Interviewer: What is the target, and what is its site like?

Designer: It is a DUF2922 domain-containing protein from Staphylococcus. The site spans strands, a helical stretch and nearby loops, mixing hydrophobic and polar side chains. All structures and binding outcomes here are computed, not measured in a laboratory.

Interviewer: The target sequence is: MSKTLELAFKTNLNKTAKLQFPQVNVAVSEADAKAAMDNIIKLNILQPTAGTPIKATSAKLIDVTSTTLFETK

The starting minibinder, our first parent, is: SDSKKLMAFMVIYQIFGPNYSFKEYEELADILKSYYKKGDFEGLVDYVREELPDFSEEEIVKKAKKIRKVLKEMD

Backbone model:
Amino acid sequence: MSKTLELAFKTNLNKTAKLQFPQVNVAVSEADAKAAMDNIIKLNILQPTAGTPIKATSAKLIDVTSTTLFETK
Amino acid sequence: SDSKKLMAFMVIYQIFGPNYSFKEYEELADILKSYYKKGDFEGLVDYVREELPDFSEEEIVKKAKKIRKVLKEMD
């Protein structure tokens, strides 16, 4: 079962940028997530529409179960 | 646990999109690292172009530069 990793940053425009990475099937420690986010900020390599990331605010592993109640072709 | 590896996967996912499993991103990262270690930026650009044929040359080169920057940080 894979999970979605969600990273949230505060941007230079005082907005929140959230990035989601699905199908993560390895353990992600708090320390690794913080360091990865700090490197993303330092290297300025991701350009979210909400602005440039300047601070890491959260990292979440999201595990979702869904039940289809309705679907059209 | 490797924060630089996690960062590389995130950047590569942002560049190549959702068409790969996590295992395939590991293999992709190894291929890209091979071009970086050889100093073969033109080869890296060619590889990205073949994987992302719908993007302009300008976009392909920008993506290759981001990959090189991430791989340099892992080095």
């Amino acid at each position: 079962m894979s999970k979605t990793l969600e990273l949230a940053f505060k941007t230079n425009l005082n907005k929140t940028a959230k990035l989601q990475f699905p199908q993560v099937n390895v353990a992600v420690s708090e320390a690794d997530a913080k360091a990865a986010m700090d490197n993303i900020i330092k290297l300025n390599i991701l350009q979210p529409t909400a602005g440039t990331p300047i601070k890491a605010t959260s990292a979440k592993l999201i595990d979702v179960t869904s039940t289809t109640l309705f679907e059209t072709k | 646990s490797d924060s630089k590896k996690l960062m590389a996967f995130m950047v590569i996912y942002q560049i190549f999109g959702p068409n790969y499993s996590f295992k395939e991103y590991e293999e992709l990262a190894d291929i890209l690292k091979s071009y970086y270690k050889k100093g073969d930026f033109e080869g890296l650009v060619d590889y990205v172009r073949e994987e992302l044929p719908d993007f302009s040359e300008e976009e392909i080169v920008k993506k290759a530069k981001k990959i090189r920057k991430v791989l340099k940080e892992m080095d």

With F9M, K62R and K69M, is the design predicted to bind less well than that parent?

Designer: No, better, and it becomes the parent. The start has no reliable placement on the target. Now M9 in binder helix 1 rests against target F21, and M69 in helix 4 against target I45, while binder R62 makes no lasting contact. Flexible, nonpolar methionines plausibly suit both spots, but no single edit can take the credit.

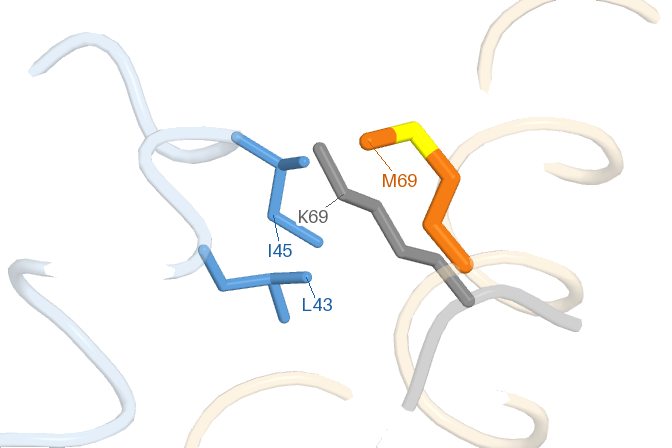
K69M near target L43 and I45, with the old side chain gray, the new one orange and target residues blue. Each close-up shows one of several predicted models, with close polar atoms joined by dashes; the text goes by what most predictions agree on, which may be fewer bonds.

Interviewer: Is the design with M10L and V11I a stronger binder in the predictions?

Designer: No, it binds about as well, so the parent stays. Binder L10 keeps target L7 and F21 but loses methionine's reach to L5, L19, Q20 and I40. Binder I11 adds target I40 and I45 to L46. Losses and gains may cancel.

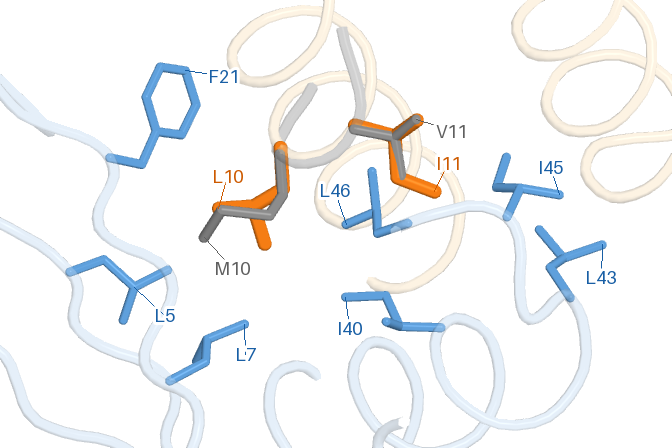
M10L and V11I with target L7, F21, I40, I45 and L46.

Interviewer: After S3N and V11F, does predicted binding go down?

Designer: It goes up instead, and both edits are kept. Binder N3 hydrogen-bonds to target D32. Where valine met only target L46, the larger F11 also covers target N39, I40, L43 and I45. Either the polar bond or the added hydrophobic burial could be responsible.

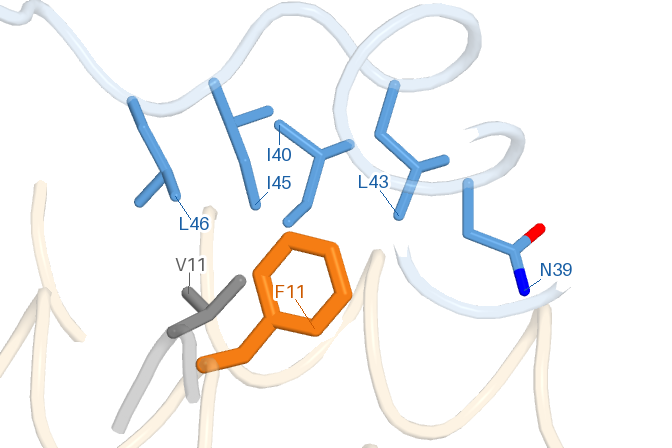
V11F with target N39, I40, L43, I45 and L46.

Interviewer: What verdict would you give F11V, Y13K and M69K?

Designer: Very unfavourable; predicted binding drops sharply. In the parent, binder F11 and M69 share target I45, and binder Y13 lies along target Q20, F21 and P22. Removing so much nonpolar surface may be why no convincing complex forms.

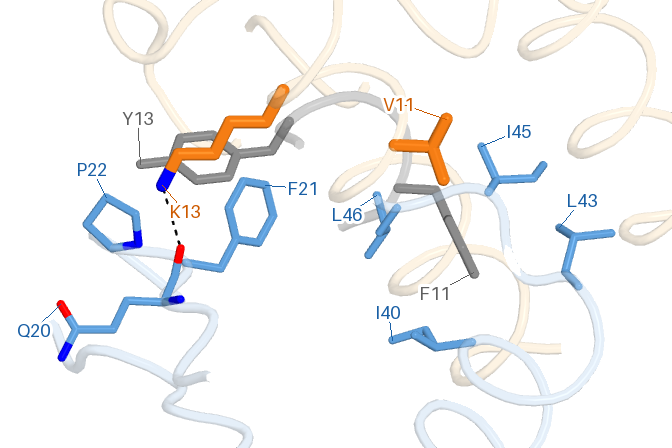
F11V and Y13K with target Q20, F21, P22, I45 and L46.

Interviewer: Is it fair to say that L6F with K66F outperforms the parent?

Designer: No, it is predicted to underperform badly, with no dependable placement. The parent's L6 touches target F21, and its K66 hydrogen-bonds to the backbone of target I45. A phenylalanine side chain cannot make that bond, though extra bulk at position 6 could also matter.

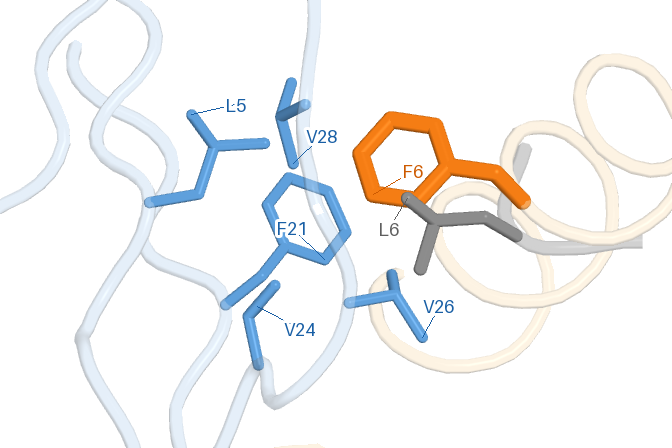
L6F with target L5, F21, V24, V26 and V28.

Interviewer: Does the design with N3F and K66F bind less well?

Designer: Yes, far less well in the prediction, and its position becomes uncertain. Both replaced side chains donate hydrogen bonds, to target D32 and the backbone of target I45. Losing these is a plausible cause, but neither edit is isolated.

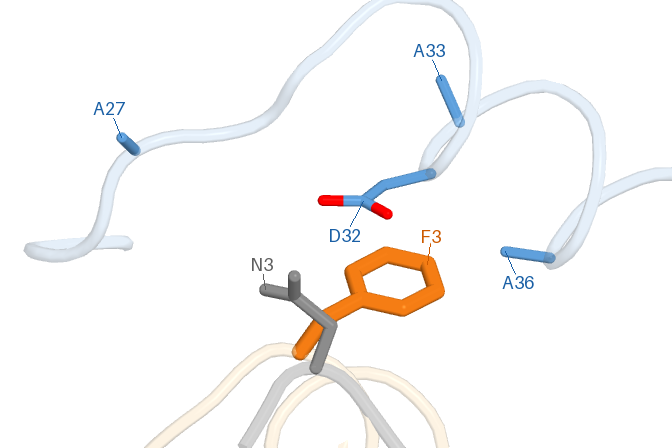
N3F with target A27, D32, A33 and A36.

Interviewer: Is the V70L design a stronger binder?

Designer: No, it is predicted to be much weaker, with no settled complex. Binder V70 only grazes target L43 and I45, so its contacts hardly explain this. Perhaps leucine crowds a patch that binder F11 already occupies.

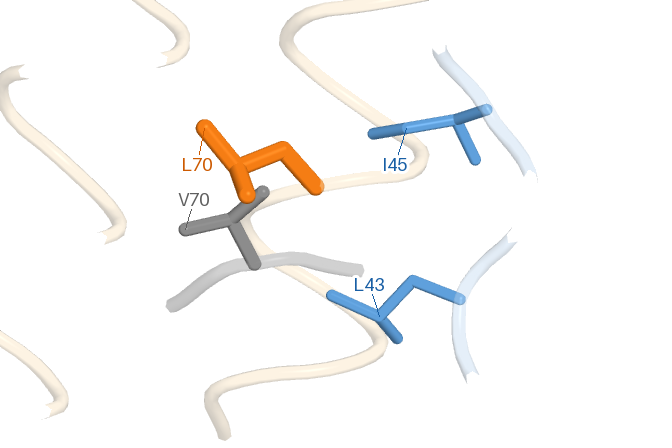
V70L with target L43 and I45.

Interviewer: After Y13L and F22M, does binding fall?

Designer: Yes, predicted binding falls steeply, and no clear pose remains. The parent's Y13 and its F22, in helix 2, together cover the target from Q20 to N25. Both replacements are still hydrophobic, which suggests that ring shape matters at one position or both.

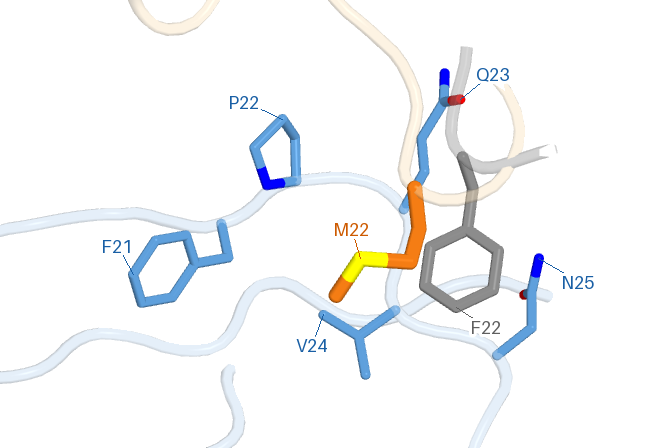
F22M with target F21, P22, Q23, V24 and N25.

Interviewer: What is your verdict on F22I alone?

Designer: Strongly unfavourable; computed binding goes far down, without a trustworthy placement. Binder F22 lies against target F21, Q23, V24 and N25. Shorter, branched isoleucine probably cannot span that surface as a flat ring does.

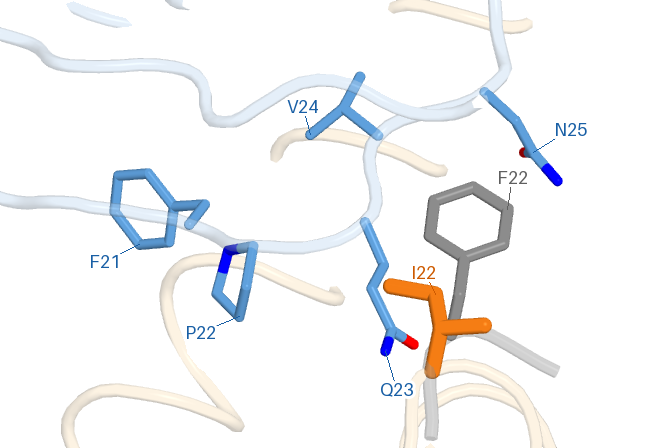
F22I with target F21, Q23, V24 and N25.

Interviewer: Would you say Y13R outperforms the parent?

Designer: No, it is predicted to underperform. Arginine still meets target F21 and P22 and hydrogen-bonds to the backbone of target Q20, but may be an imperfect substitute for the ring. Elsewhere, binder N3 loses its bond to target D32, and binder L6 leaves target F21.

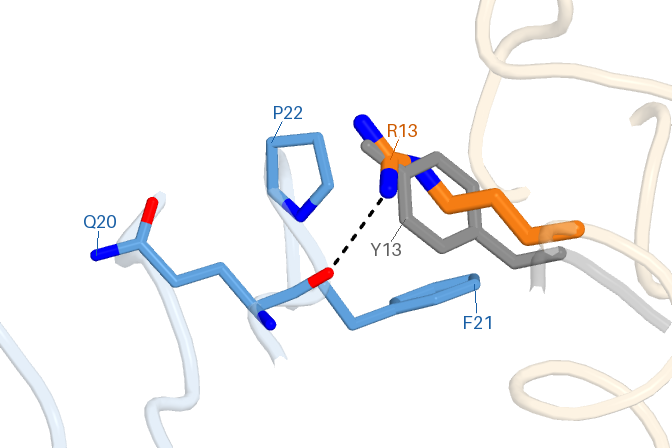
Y13R with target Q20, F21 and P22.

Interviewer: Does M74Y bind less well than the parent?

Designer: No, about as well in the prediction, and it is not kept. Methionine only brushes target N39, whereas tyrosine hydrogen-bonds to it. That gain may be offset as binder M7 parts from target A35 and binder Y25 from target F21.

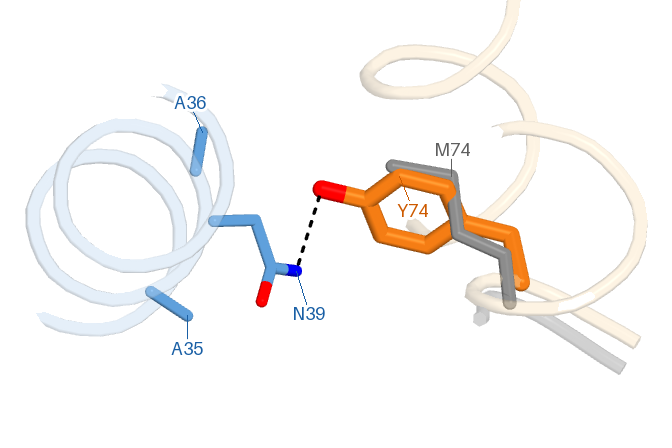
M74Y with target A35, A36 and N39.

Interviewer: Does L32F make a stronger binder?

Designer: Yes, it is predicted to be stronger and becomes the parent. Neither side chain at this helix 2 position steadily touches the target, yet binder F22 gains target V26 and binder E73 gains target N39. The effect may be indirect, through packing inside the binder.

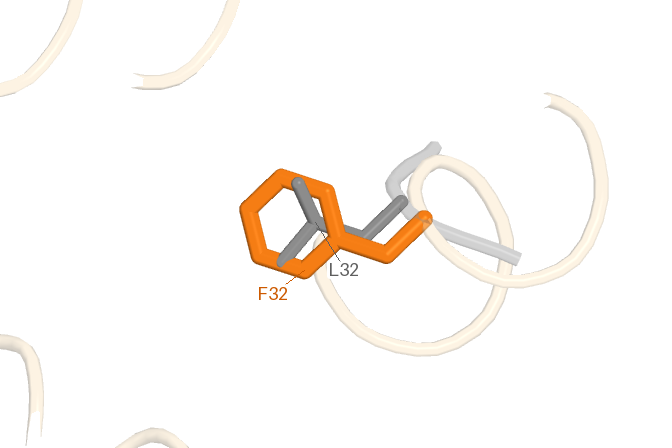
L32F, with no target residue close enough to be drawn.

Interviewer: With Y13L and E73H, does binding go down?

Designer: Yes, a long way in the prediction, leaving no credible pose. Besides losing the ring beside target F21, the binder gives up E73, which touches target N39 and L43 and forms a salt bridge with target K42. Mostly neutral histidine is unlikely to replace that pairing.

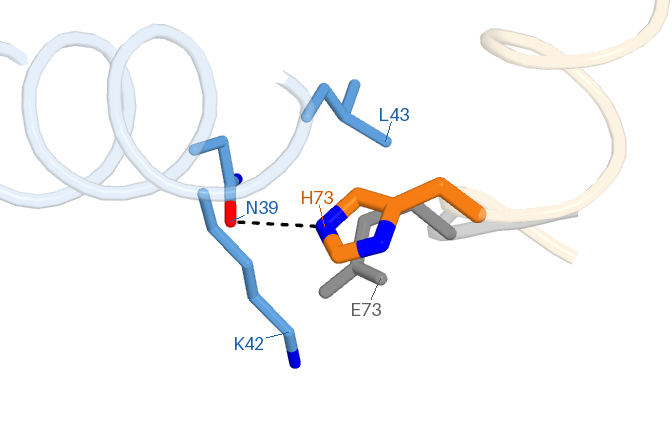
E73H with target N39, K42 and L43.

Interviewer: How do you judge N3F, I15W and E73Y together?

Designer: Very unfavourably; modelled binding plunges and the placement is unresolved. The parent's N3 meets target D32, its E73 pairs with target K42, and its I15 just skims target I45 and L46. Large aromatics may fit these spots poorly, but the blame cannot be divided.

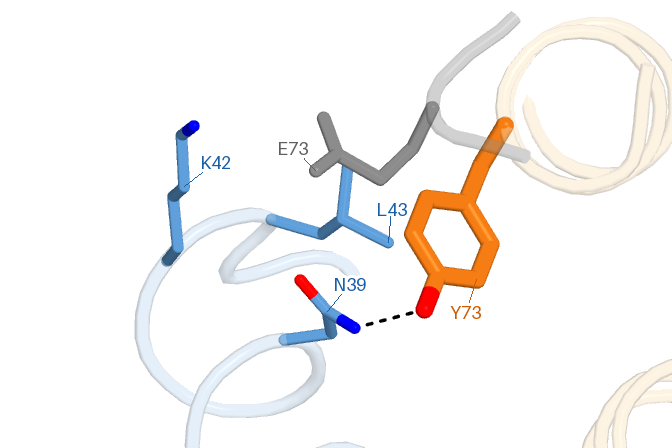
E73Y with target N39, K42 and L43.

Interviewer: Does Y13L by itself outperform the parent?

Designer: No, it is predicted to do far worse. This edit alone is enough to lose a reliable pose. Leucine presumably lacks the reach and flat face that tyrosine lays across target Q20, F21 and P22, and it cannot hydrogen-bond as arginine does.

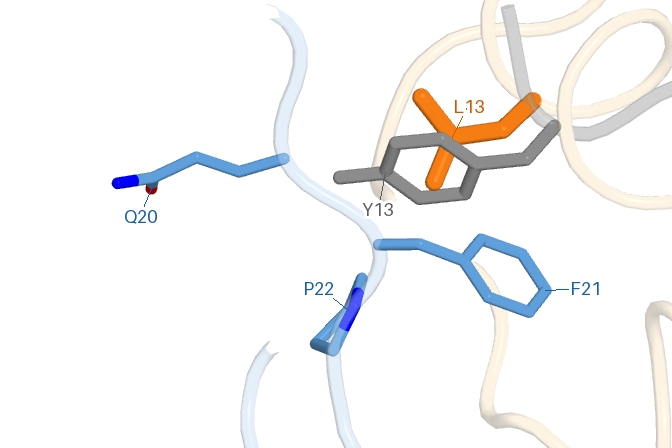
Y13L with target Q20, F21 and P22.

Interviewer: Does the design with L6F and M9F bind less well?

Designer: Yes, it is expected to bind much less well, with no definite placement. Binder L6 and M9 both lean on target F21, and two rigid rings may not fit there. The start also has phenylalanine at position 9, which is suggestive but not proof.

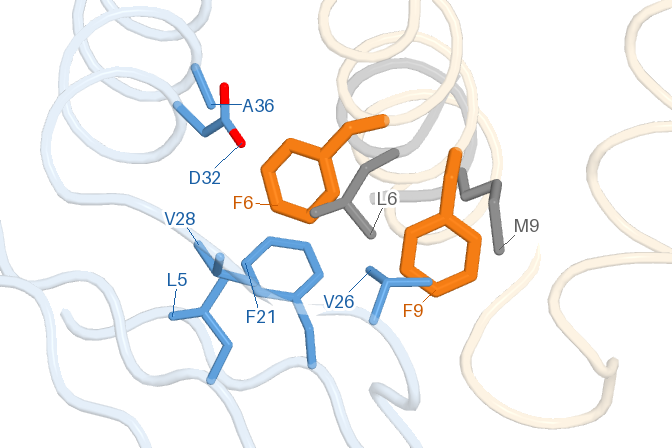
L6F and M9F with target L5, F21, V26, V28, D32 and A36.

Interviewer: Is the Q14D design a stronger binder?

Designer: Yes, far stronger in the prediction, and it is the new parent. Glutamine touches target L19 and L46 and bonds to the backbone of target Q20. Aspartate keeps L46 and instead hydrogen-bonds to the backbone of target Q47.

The binder shifts, drawing its F11 away from target I40 and L43 and bringing its D2 near the like-charged target D32. I infer that the shorter side chain anchors a better overall fit despite those costs.

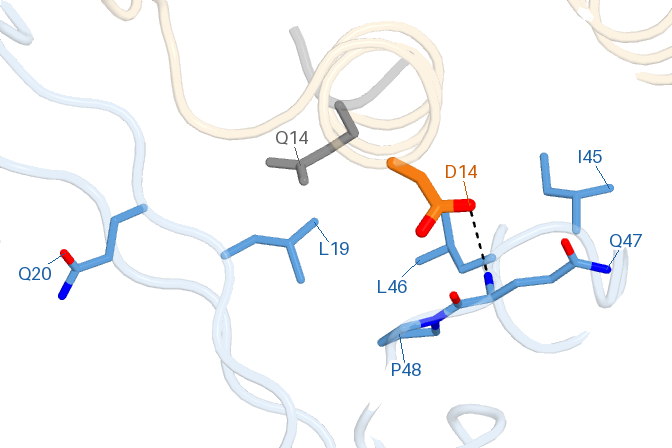
Q14D with target L19, Q20, L46 and Q47.

Interviewer: After L6R and M10Q, does binding drop?

Designer: Yes, predicted binding drops heavily, and no firm pose emerges. The parent's L6 now sits on target D32 and A36, while its M10 nestles among target L7, F9, L19, F21, A36, M37 and I40. Burying polar glutamine there is probably costly, though arginine may contribute.

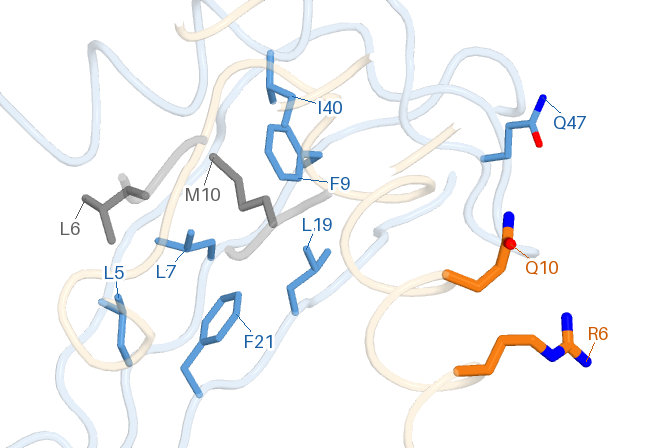
M10Q and L6R laid onto the parent's pose, with target L7, F9, L19, F21 and I40.

Interviewer: What verdict would you give F11V with V70L?

Designer: Favourable; predicted binding rises, and both are kept. In the shifted parent, F11 makes only glancing contact with target I40, I45 and L46. Now binder V11 and L70 both press on target I45, joined by binder K66 and M69. Since V70L alone did so poorly earlier, the smaller residue at 11 or the shifted pose may be making room for leucine.

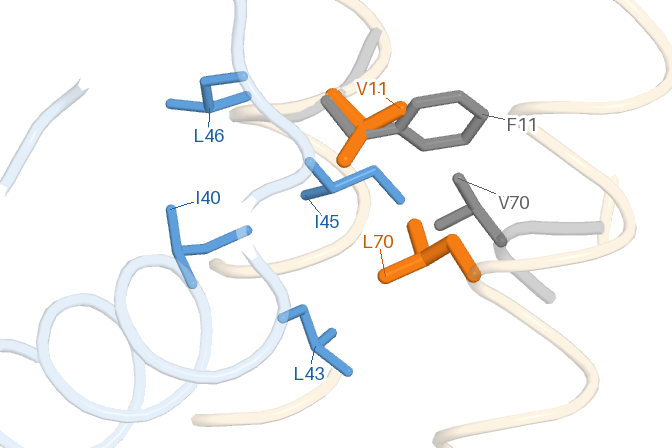
F11V and V70L with target I40, L43, I45 and L46.

Interviewer: Which design is best overall?

Designer: That last one, predicted to bind far better than the start, with a confidently modelled interface. It carries S3N, F9M, Q14D, L32F, K62R, K69M and V70L, and position 11 is back to valine.

Its sequence is: SDNKKLMAMMVIYDIFGPNYSFKEYEELADIFKSYYKKGDFEGLVDYVREELPDFSEEEIVRKAKKIRMLLKEMD

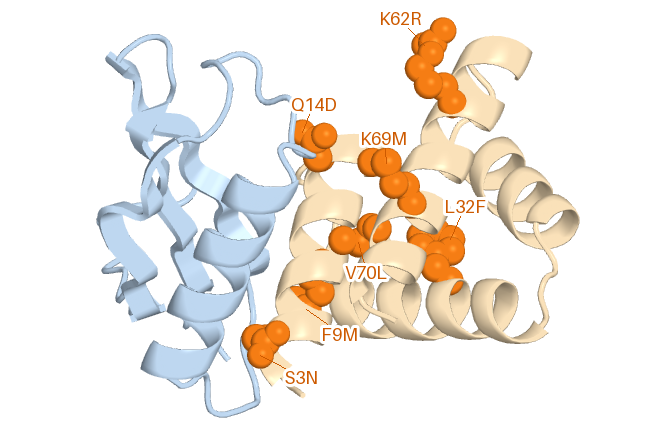
The whole final complex, with the target pale blue, the binder pale orange and side chains that differ from the start as orange spheres.

Interviewer: What does this target want from a binder?

Designer: The predictions favour a first helix that sinks M10 into the hydrophobic pocket around target L7, F9, L19 and I40, with binder N3, L6 and M7 following the target helix. They favour aspartate at binder position 14, bonded to the backbone of target Q47. Around target F21 they prefer aromatic rings at binder positions 13 and 22, accompanied by flexible M9.

Target I45 is best surrounded by the binder's aliphatic V11, M69 and L70, with binder K66 bonding to its backbone. Away from the interface, phenylalanine is favoured at binder position 32.

The predictions disfavour replacing the binder's Y13 or F22, and enlarging position 70 while 11 is bulky, at least in the earlier pose. On the weaker evidence of combined edits, they also disfavour polar residues at 6 and 10, and large aromatics at 3, 6, 9, 15, 66 and 73.